# Fitting a nanobody to a bacterial enamine/imine deaminase

This site on a bacterial enamine/imine deaminase posed a mixed chemical problem. A helix offered small, nonpolar side chains, while acidic and basic groups lay close by. A binder had to cover the surface without stripping water from charges it could not compensate.

Target sequence: MRIERHEVGARMSRAVIHNDTIYLCGQVAEDRKADITDQTETMLAKVDALLEAAGSDRHHLLSATLYLKDMTLFEAMNRVWDAWVPEGKAPARACVEARMASPELLVEISVVAALPATSS

Starting nanobody: EVQVVESGGGLVQPGGSLRLSCAASGFTFDSDITRMAWYRQAPGNQHERVAIIFGVGRTEYPDSVKGRFTISRDNAKNTGYLQMNSLKSEDTAVYYCARIELDDETYKNIFYWGQGTQVTVSS

Here is the predicted structure of the unmutated complex.
């Protein structure tokens, strides 16, 4: 199967597609000075945009790893996450504490999703 | 600047066929997140997307045209096509080509629309 790479930089691709599976690079908030609710919302909006551009959506999530600066942020992040995930379509999820690339980042996500099945 | 121009519309009888073209100009058809779509609008109605092709070549159609319409793209010519077969009177509309790009800073779609081409299906 052919590997498709989107937005290829020297260090990473923004998205990679192989065997009807979409691998997104890590996504972070639009405004790194915002609170956890806003950072999670804008981060997930970027996930939506990238999935849509590839021909998929949040109904086709396979895996998600969430990285939090501090686990005290867990409940606030989950309020956004729980509202964002379609009923019955939650991915295989991990959420862990991690020191991220800059101290303002409160949350980051790594997503794997499927392309929708080809319709008959 | 990116521009798109549609052509190939006209008058056709029910059951007939037309092939629409969408010539794009400007800078590179840079592959993988650039989408091309066809929309139509009949008088008094909102725009309806009738075909989309994604950078990886996957296509989608609404049920109203599935099996009758086929979108394709020639990246070397920077041109998209809509083959319309088994046309019905309800397919009468102005057809618009759109090139859709994802802005890598804002993560919002940027639409580049043509001026439209009329398709009339009548006996």
């Amino acid at each position: 199967m052919r590997i498709e790479r989107h937005e290829v930089g020297a260090r990473m691709s923004r998205a990679v597609i192989h065997n009807d599976t979409i691998y997104l690079c890590g996504q972070v908030a639009e405004d790194r000075k915002a609170d956890i609710t806003d950072q999670t919302e804008t981060m997930l909006a970027k996930v939506d945009a990238l999935l849509e551009a590839a021909g998929s959506d949040r109904h086709h999530l396979l895996s998600a790893t969430l990285y939090l600066k501090d686990m005290t942020l867990f409940e606030a992040m989950n309020r956004v996450w729980d509202a964002w995930v379609p009923e019955g379509k939650a991915p295989a999820r991990a959420c862990v504490e991690a020191r991220m690339a800059s101290p303002e980042l409160l949350v980051e996500i790594s997503v794997v999703a499927a392309l929708p099945a080809t319709s008959s | 600047e990116v521009q798109v121009v549609e052509s190939g519309g006209g008058l056709v009888q029910p059951g007939g066929s037309l092939r629409l073209s969408c010539a794009a100009s400007g800078f590179t058809f840079d592959s993988d997140i650039t989408r091309m779509a066809w929309y139509r609008q009949a008088p008094g109605n909102q725009h309806e997307r009738v075909a989309i092709i994604f950078g990886v070549g996957r296509t989608e159609y609404p049920d109203s045209v599935k099996g009758r319409f086929t979108i394709s793209r020639d990246n070397a010519k920077n041109t998209g096509y809509l083959q319309m077969n088994s046309l019905k009177s309800e397919d009468t509309a102005v057809y618009y080509c759109a090139r859709i790009e994802l802005d890598d800073e804002t993560y919002k779609n940027i639409f580049y629309w043509g001026q439209g081409t009329q398709v009339t299906v009548s006996s």

Numbering is sequential along each chain and follows no antibody scheme. Nothing was measured: every structure was predicted, and each effect came from comparing computed interfaces. Each round changed the current lead, the best design up to that point.

## Round 1: D32H+L102F

Compared with the starting design, the binder carrying D32H+L102F showed a loss of predicted affinity. D32 in CDR1 had rested against target H6, and L102 in CDR3 against target A49 and L50. The variant could not be placed reliably, and neither new ring could be blamed separately.

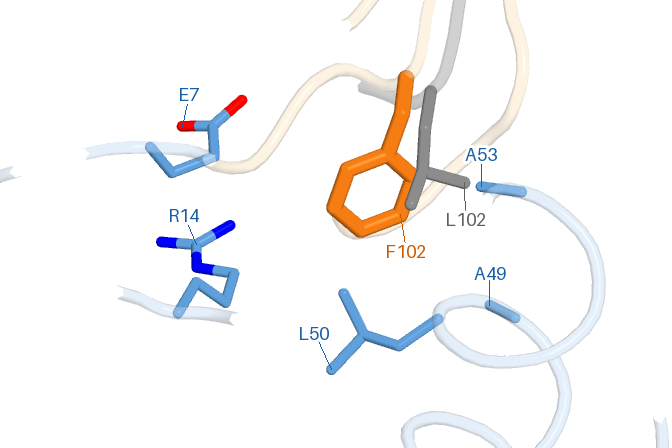
L102F is overlaid on the earlier pose, with the old side chain gray, the new one orange, and target residues including A49, L50 and A53 blue. Throughout, dashed lines are the polar contacts of just the one model drawn; the text counts only contacts that most of the models share.

## Round 2: D32L+R35G

Following D32L+R35G, modelled affinity decreased relative to the current lead. These CDR1 positions had touched target H6 and A53, respectively. Glycine removed the side chain that met the helix, a possible cost, but no dependable pose emerged to support that reading.

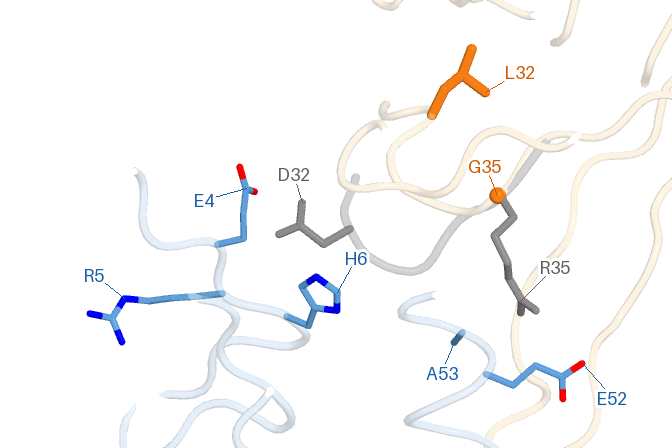
D32L+R35G is overlaid on the earlier pose near target H6, E52 and A53.

## Round 3: R35H+R58W

Against the current lead, the R35H+R58W variant was predicted to bind far more weakly. R35 had contacted target A53, while R58 in CDR2 had hydrogen-bonded to the backbone of target G55 and leaned on P116. Both long, cationic side chains became rigid rings, and the binding arrangement became uncertain.

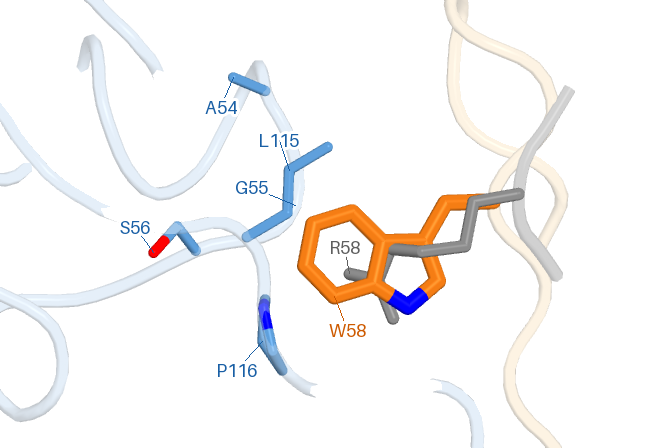
R58W is overlaid on the earlier pose near target G55, L115 and P116.

## Round 4: V56D+Y107W

Per the model, V56D+Y107W probably lowered affinity sharply. V56 in CDR2 had touched target E4, so an aspartate there may have been repelled. Y107 in CDR3 had hydrogen-bonded to target R14 and covered K46, A49 and L50. The variant had no trustworthy pose, and the two effects could not be separated.

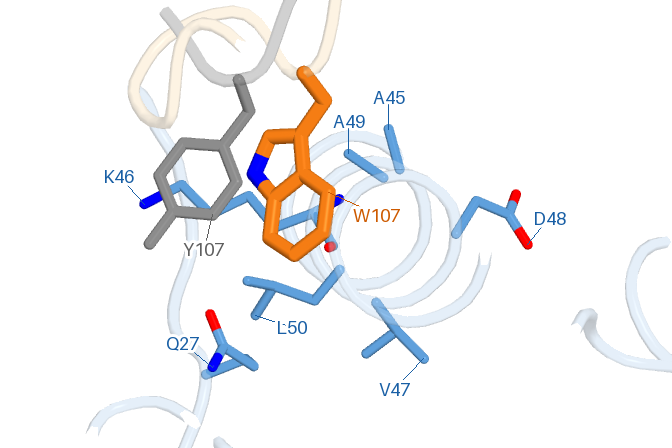
Y107W is overlaid on the earlier pose near target K46, A49 and L50.

## Round 5: R35H+N109Y

Under R35H+N109Y, computed affinity moved downward. R35 had lain against target A53, whereas N109 in CDR3 had only grazed target E52. Histidine may have lacked arginine's reach, but neither new side chain could be located with confidence.

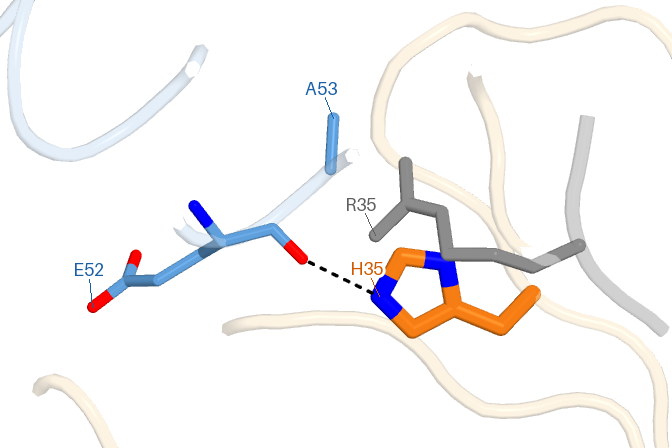
R35H is shown beside target E52 and A53.

## Round 6: I33F

Compared with the current lead, the binder carrying I33F showed a gain in predicted affinity. Isoleucine at this CDR1 position had touched target H6, E7 and A53. Phenylalanine kept H6 and A53, left E7, and reached A15, L50 and A54. The larger ring probably filled the nonpolar space between strand and helix more fully. I33F was carried forward.

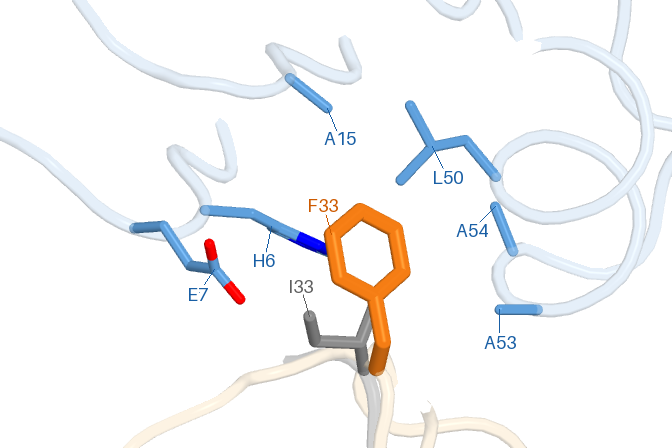
I33F is shown among target H6, A15, L50, A53 and A54.

## Round 7: F54L+L102G

Following F54L+L102G, modelled affinity decreased greatly relative to the current lead. F54 in CDR2 had covered target A53, A54 and G55, and binder L102 had met target A49 and A53. Shrinking both plausibly left too little hydrophobic surface against the helix, although the new pose was unresolved.

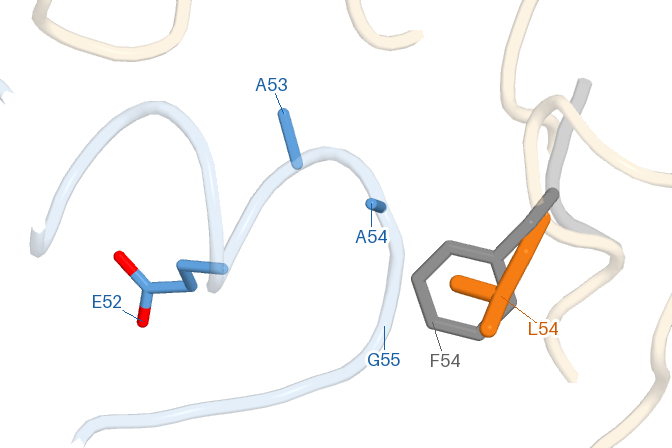
F54L is overlaid on the earlier pose near target A53, A54 and G55.

## Round 8: R58W

Against the current lead, the R58W variant was predicted to bind far more weakly. R58 had rested on target L115 in this lead, and tryptophan left no credible pose. This single change isolated position 58, suggesting that the adjacent target loop suited a flexible arginine better than a bulky ring.

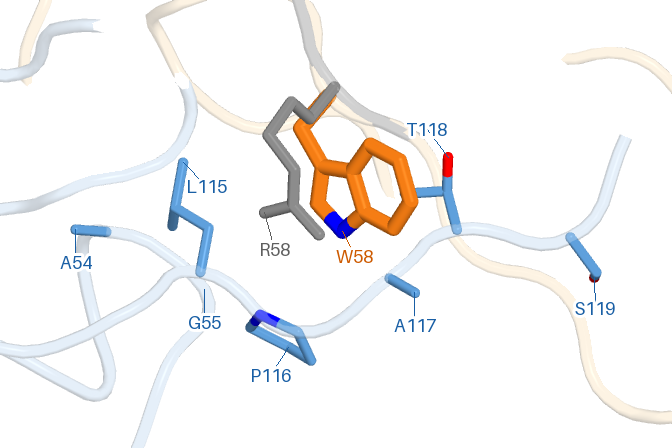
R58W is overlaid on the earlier pose near target G55, L115, P116 and T118.

## Round 9: E60V+Y107D

Per the model, E60V+Y107D probably lowered affinity a great deal. E60 in CDR2 had no persistent partner, whereas Y107 had engaged target R14, K46, A49 and L50. Losing that aromatic cover was a plausible cause, but it was not tested alone, and the variant's placement was unreliable.

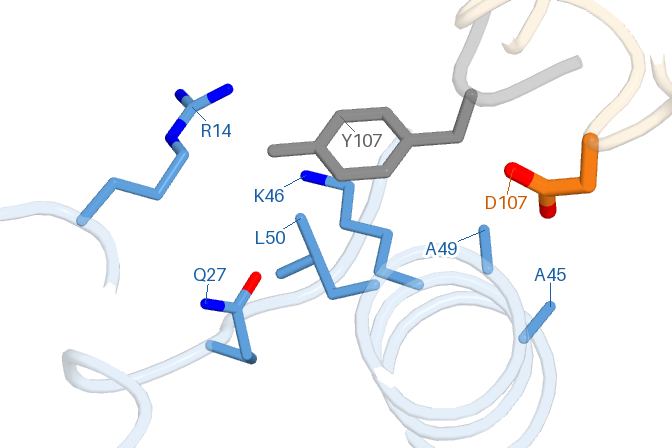
Y107D is overlaid on the earlier pose near target R14, K46, A49 and L50.

## Round 10: F54Y

Under F54Y, computed affinity hardly moved. Both rings lay against target A53, A54 and G55, so the added hydroxyl appeared to be tolerated without finding a useful partner. The current lead kept F54.

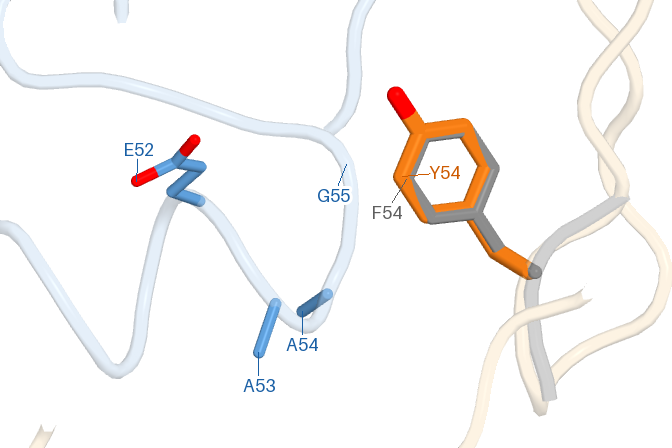
F54Y is shown beside target A53, A54 and G55.

## Round 11: R58K+T59V

Compared with the current lead, the binder carrying R58K+T59V showed a large loss of predicted affinity. R58 had contacted target L115, and its neighbor T59 had just brushed target T118. No convincing complex emerged. Keeping a positive charge was insufficient in this pair, though valine may have shared responsibility.

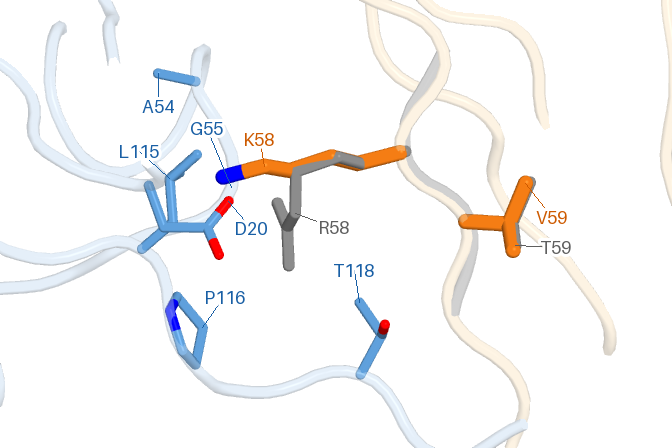
R58K+T59V is overlaid on the earlier pose near target L115, P116 and T118.

## Round 12: D104F+Y107W

Following D104F+Y107W, modelled affinity increased relative to the current lead. D104 in CDR3 had held a negative charge near target E7, whereas phenylalanine settled against target E7, R14 and L50. W107 retained target K46 and L50 but lost the A49 contact and the hydrogen bond to R14.

Relief of repulsion and new nonpolar contact may have outweighed those losses, although neither change was isolated. The result also showed that round 4 had not ruled out tryptophan at position 107. Both changes were carried forward.

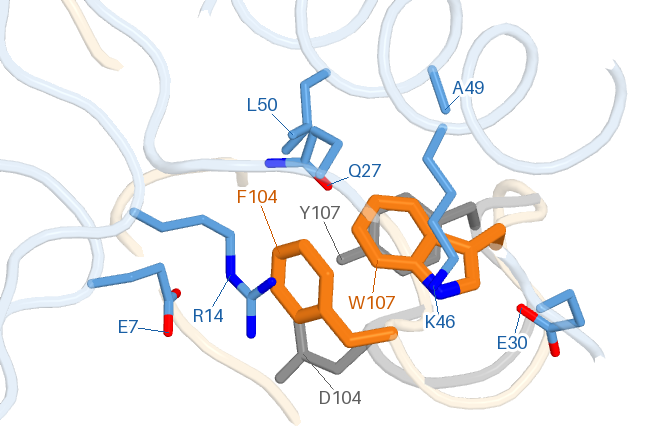
D104F+Y107W is shown with target E7, R14, K46 and L50.

## Round 13: D32Q+W107Q

Against the current lead, the D32Q+W107Q variant was predicted to bind more weakly. Q32 kept target H6, reached I17 and hydrogen-bonded to E4, while Q107 touched target K46, A49 and L50. Elsewhere, binder F104 gained a backbone hydrogen bond to target R14, and binder F33 gained target I22 but lost E7, R14 and L50. The new polar bonds apparently did not make up for the missing indole and the altered seating of F33.

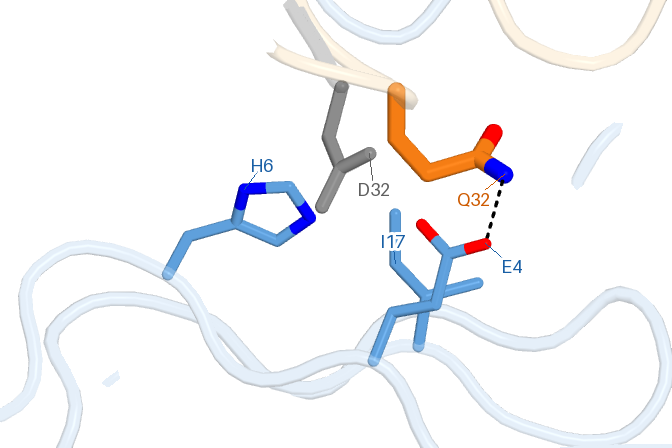
D32Q is shown near target E4, H6 and I17, with the old binder overlaid on the new pose.

## Round 14: R35W

Per the model, R35W probably lowered affinity severely. Both side chains touched target A53, so the contacts did not explain the loss. Removing a positive charge near target E52 was one possible cause.

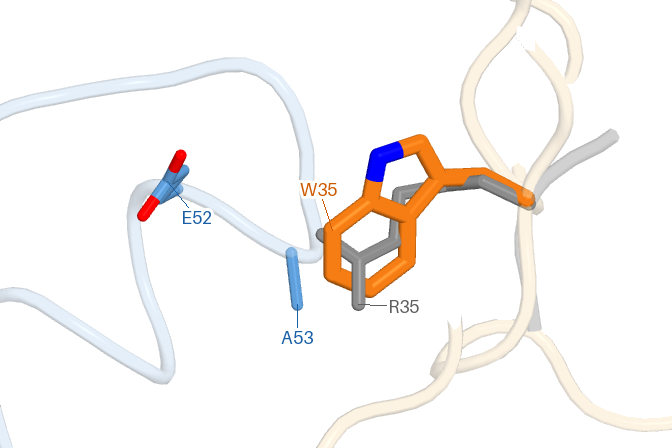
R35W is shown beside target E52 and A53.

## Round 15: D30S

Under D30S, computed affinity stayed about level. D30 in CDR1 had sat near the like charge of target E7. Serine removed that pairing but made no lasting contact, and binder F33 lost touch with target R14. The current lead kept D30.

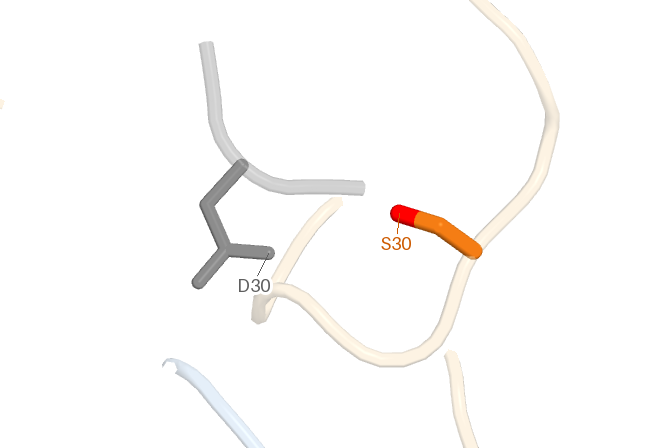
D30S is shown with the old binder overlaid on the new pose and no target residue close enough to draw.

## Round 16: D32L+F54Y

Compared with the current lead, the binder carrying D32L+F54Y showed a gain in predicted affinity. D32 had touched target H6 while sitting near acidic E7. L32 shed the charge, contacted target H6, I17 and A54, and hydrogen-bonded to H6 through its backbone. Binder Y54 kept target G55 but lost A54.

F54Y alone had been neutral on an earlier lead, which pointed toward D32L without proving its role. Any benefit depended on context, since D32L had lost alongside R35G in round 2. D32L and F54Y were both carried forward.

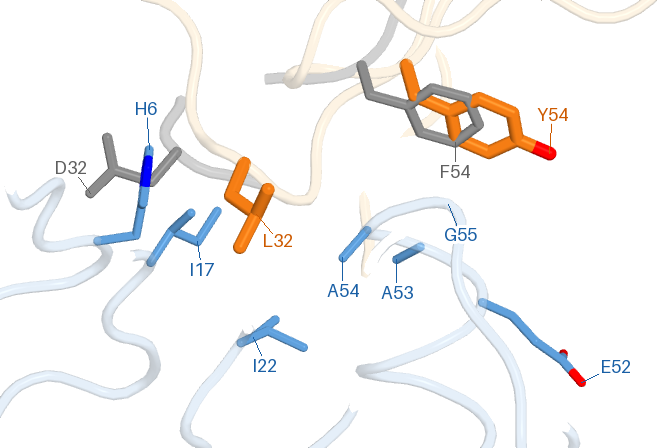
D32L+F54Y is shown with target H6, I17, A54 and G55.

## Round 17: F33Q+F104E

Following F33Q+F104E, modelled affinity decreased steeply relative to the current lead. F33 had spanned target E7, R14, A15, L50, A53 and A54, with binder F104 sharing E7, R14 and L50. The variant could not be positioned reliably. Polar replacements probably dismantled this aromatic patch while returning an acid to the vicinity of target E7.

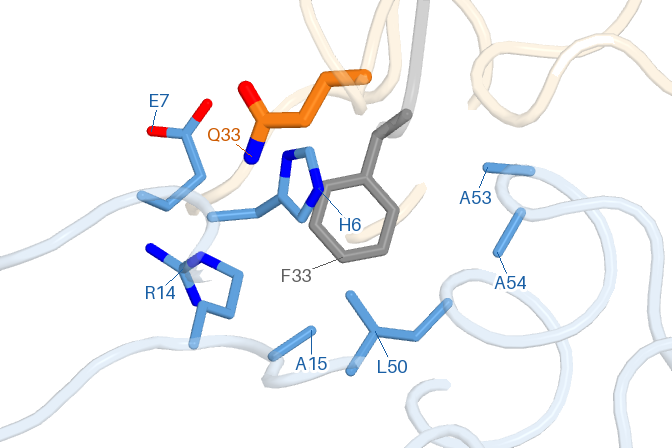
F33Q is overlaid on the earlier pose near target A15, L50, A53 and A54.

## D32L+I33F+F54Y+D104F+Y107W

The round 16 design was the best overall. It was predicted to bind far better than the start, with moderate confidence in its modelled interface.

Final sequence: EVQVVESGGGLVQPGGSLRLSCAASGFTFDSLFTRMAWYRQAPGNQHERVAIIYGVGRTEYPDSVKGRFTISRDNAKNTGYLQMNSLKSEDTAVYYCARIELDFETWKNIFYWGQGTQVTVSS

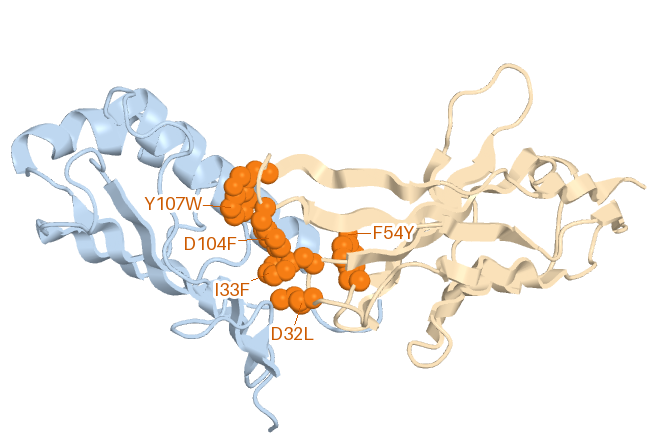
The whole final complex is shown with the target pale blue, the binder pale orange, and side chains that differ from the start as orange spheres.

## What this target wanted from a binder

The predictions favored broad hydrophobic cover over the target helix and neighboring strands. Binder F33 had the clearest individual support, bridging target A15 to L50, A53 and A54. Around it, the preferred design placed leucines at 32 and 102 and aromatic rings at 104 and 107, although that evidence came from paired changes. Binder position 54 accepted phenylalanine or tyrosine.

The predictions also favored keeping arginine at binder positions 35 and 58, the first against target A53 and the second reaching the target's G55 backbone and P116–T118 loop. They disfavored tryptophan at either position, along with combinations that shrank the hydrophobic contacts or made them polar. Designs without acids at 32 and 104, near target E7, came out on top, but removing the acid at 30 brought no predicted gain. Charge relief appeared most useful when the replacement also added nonpolar contact.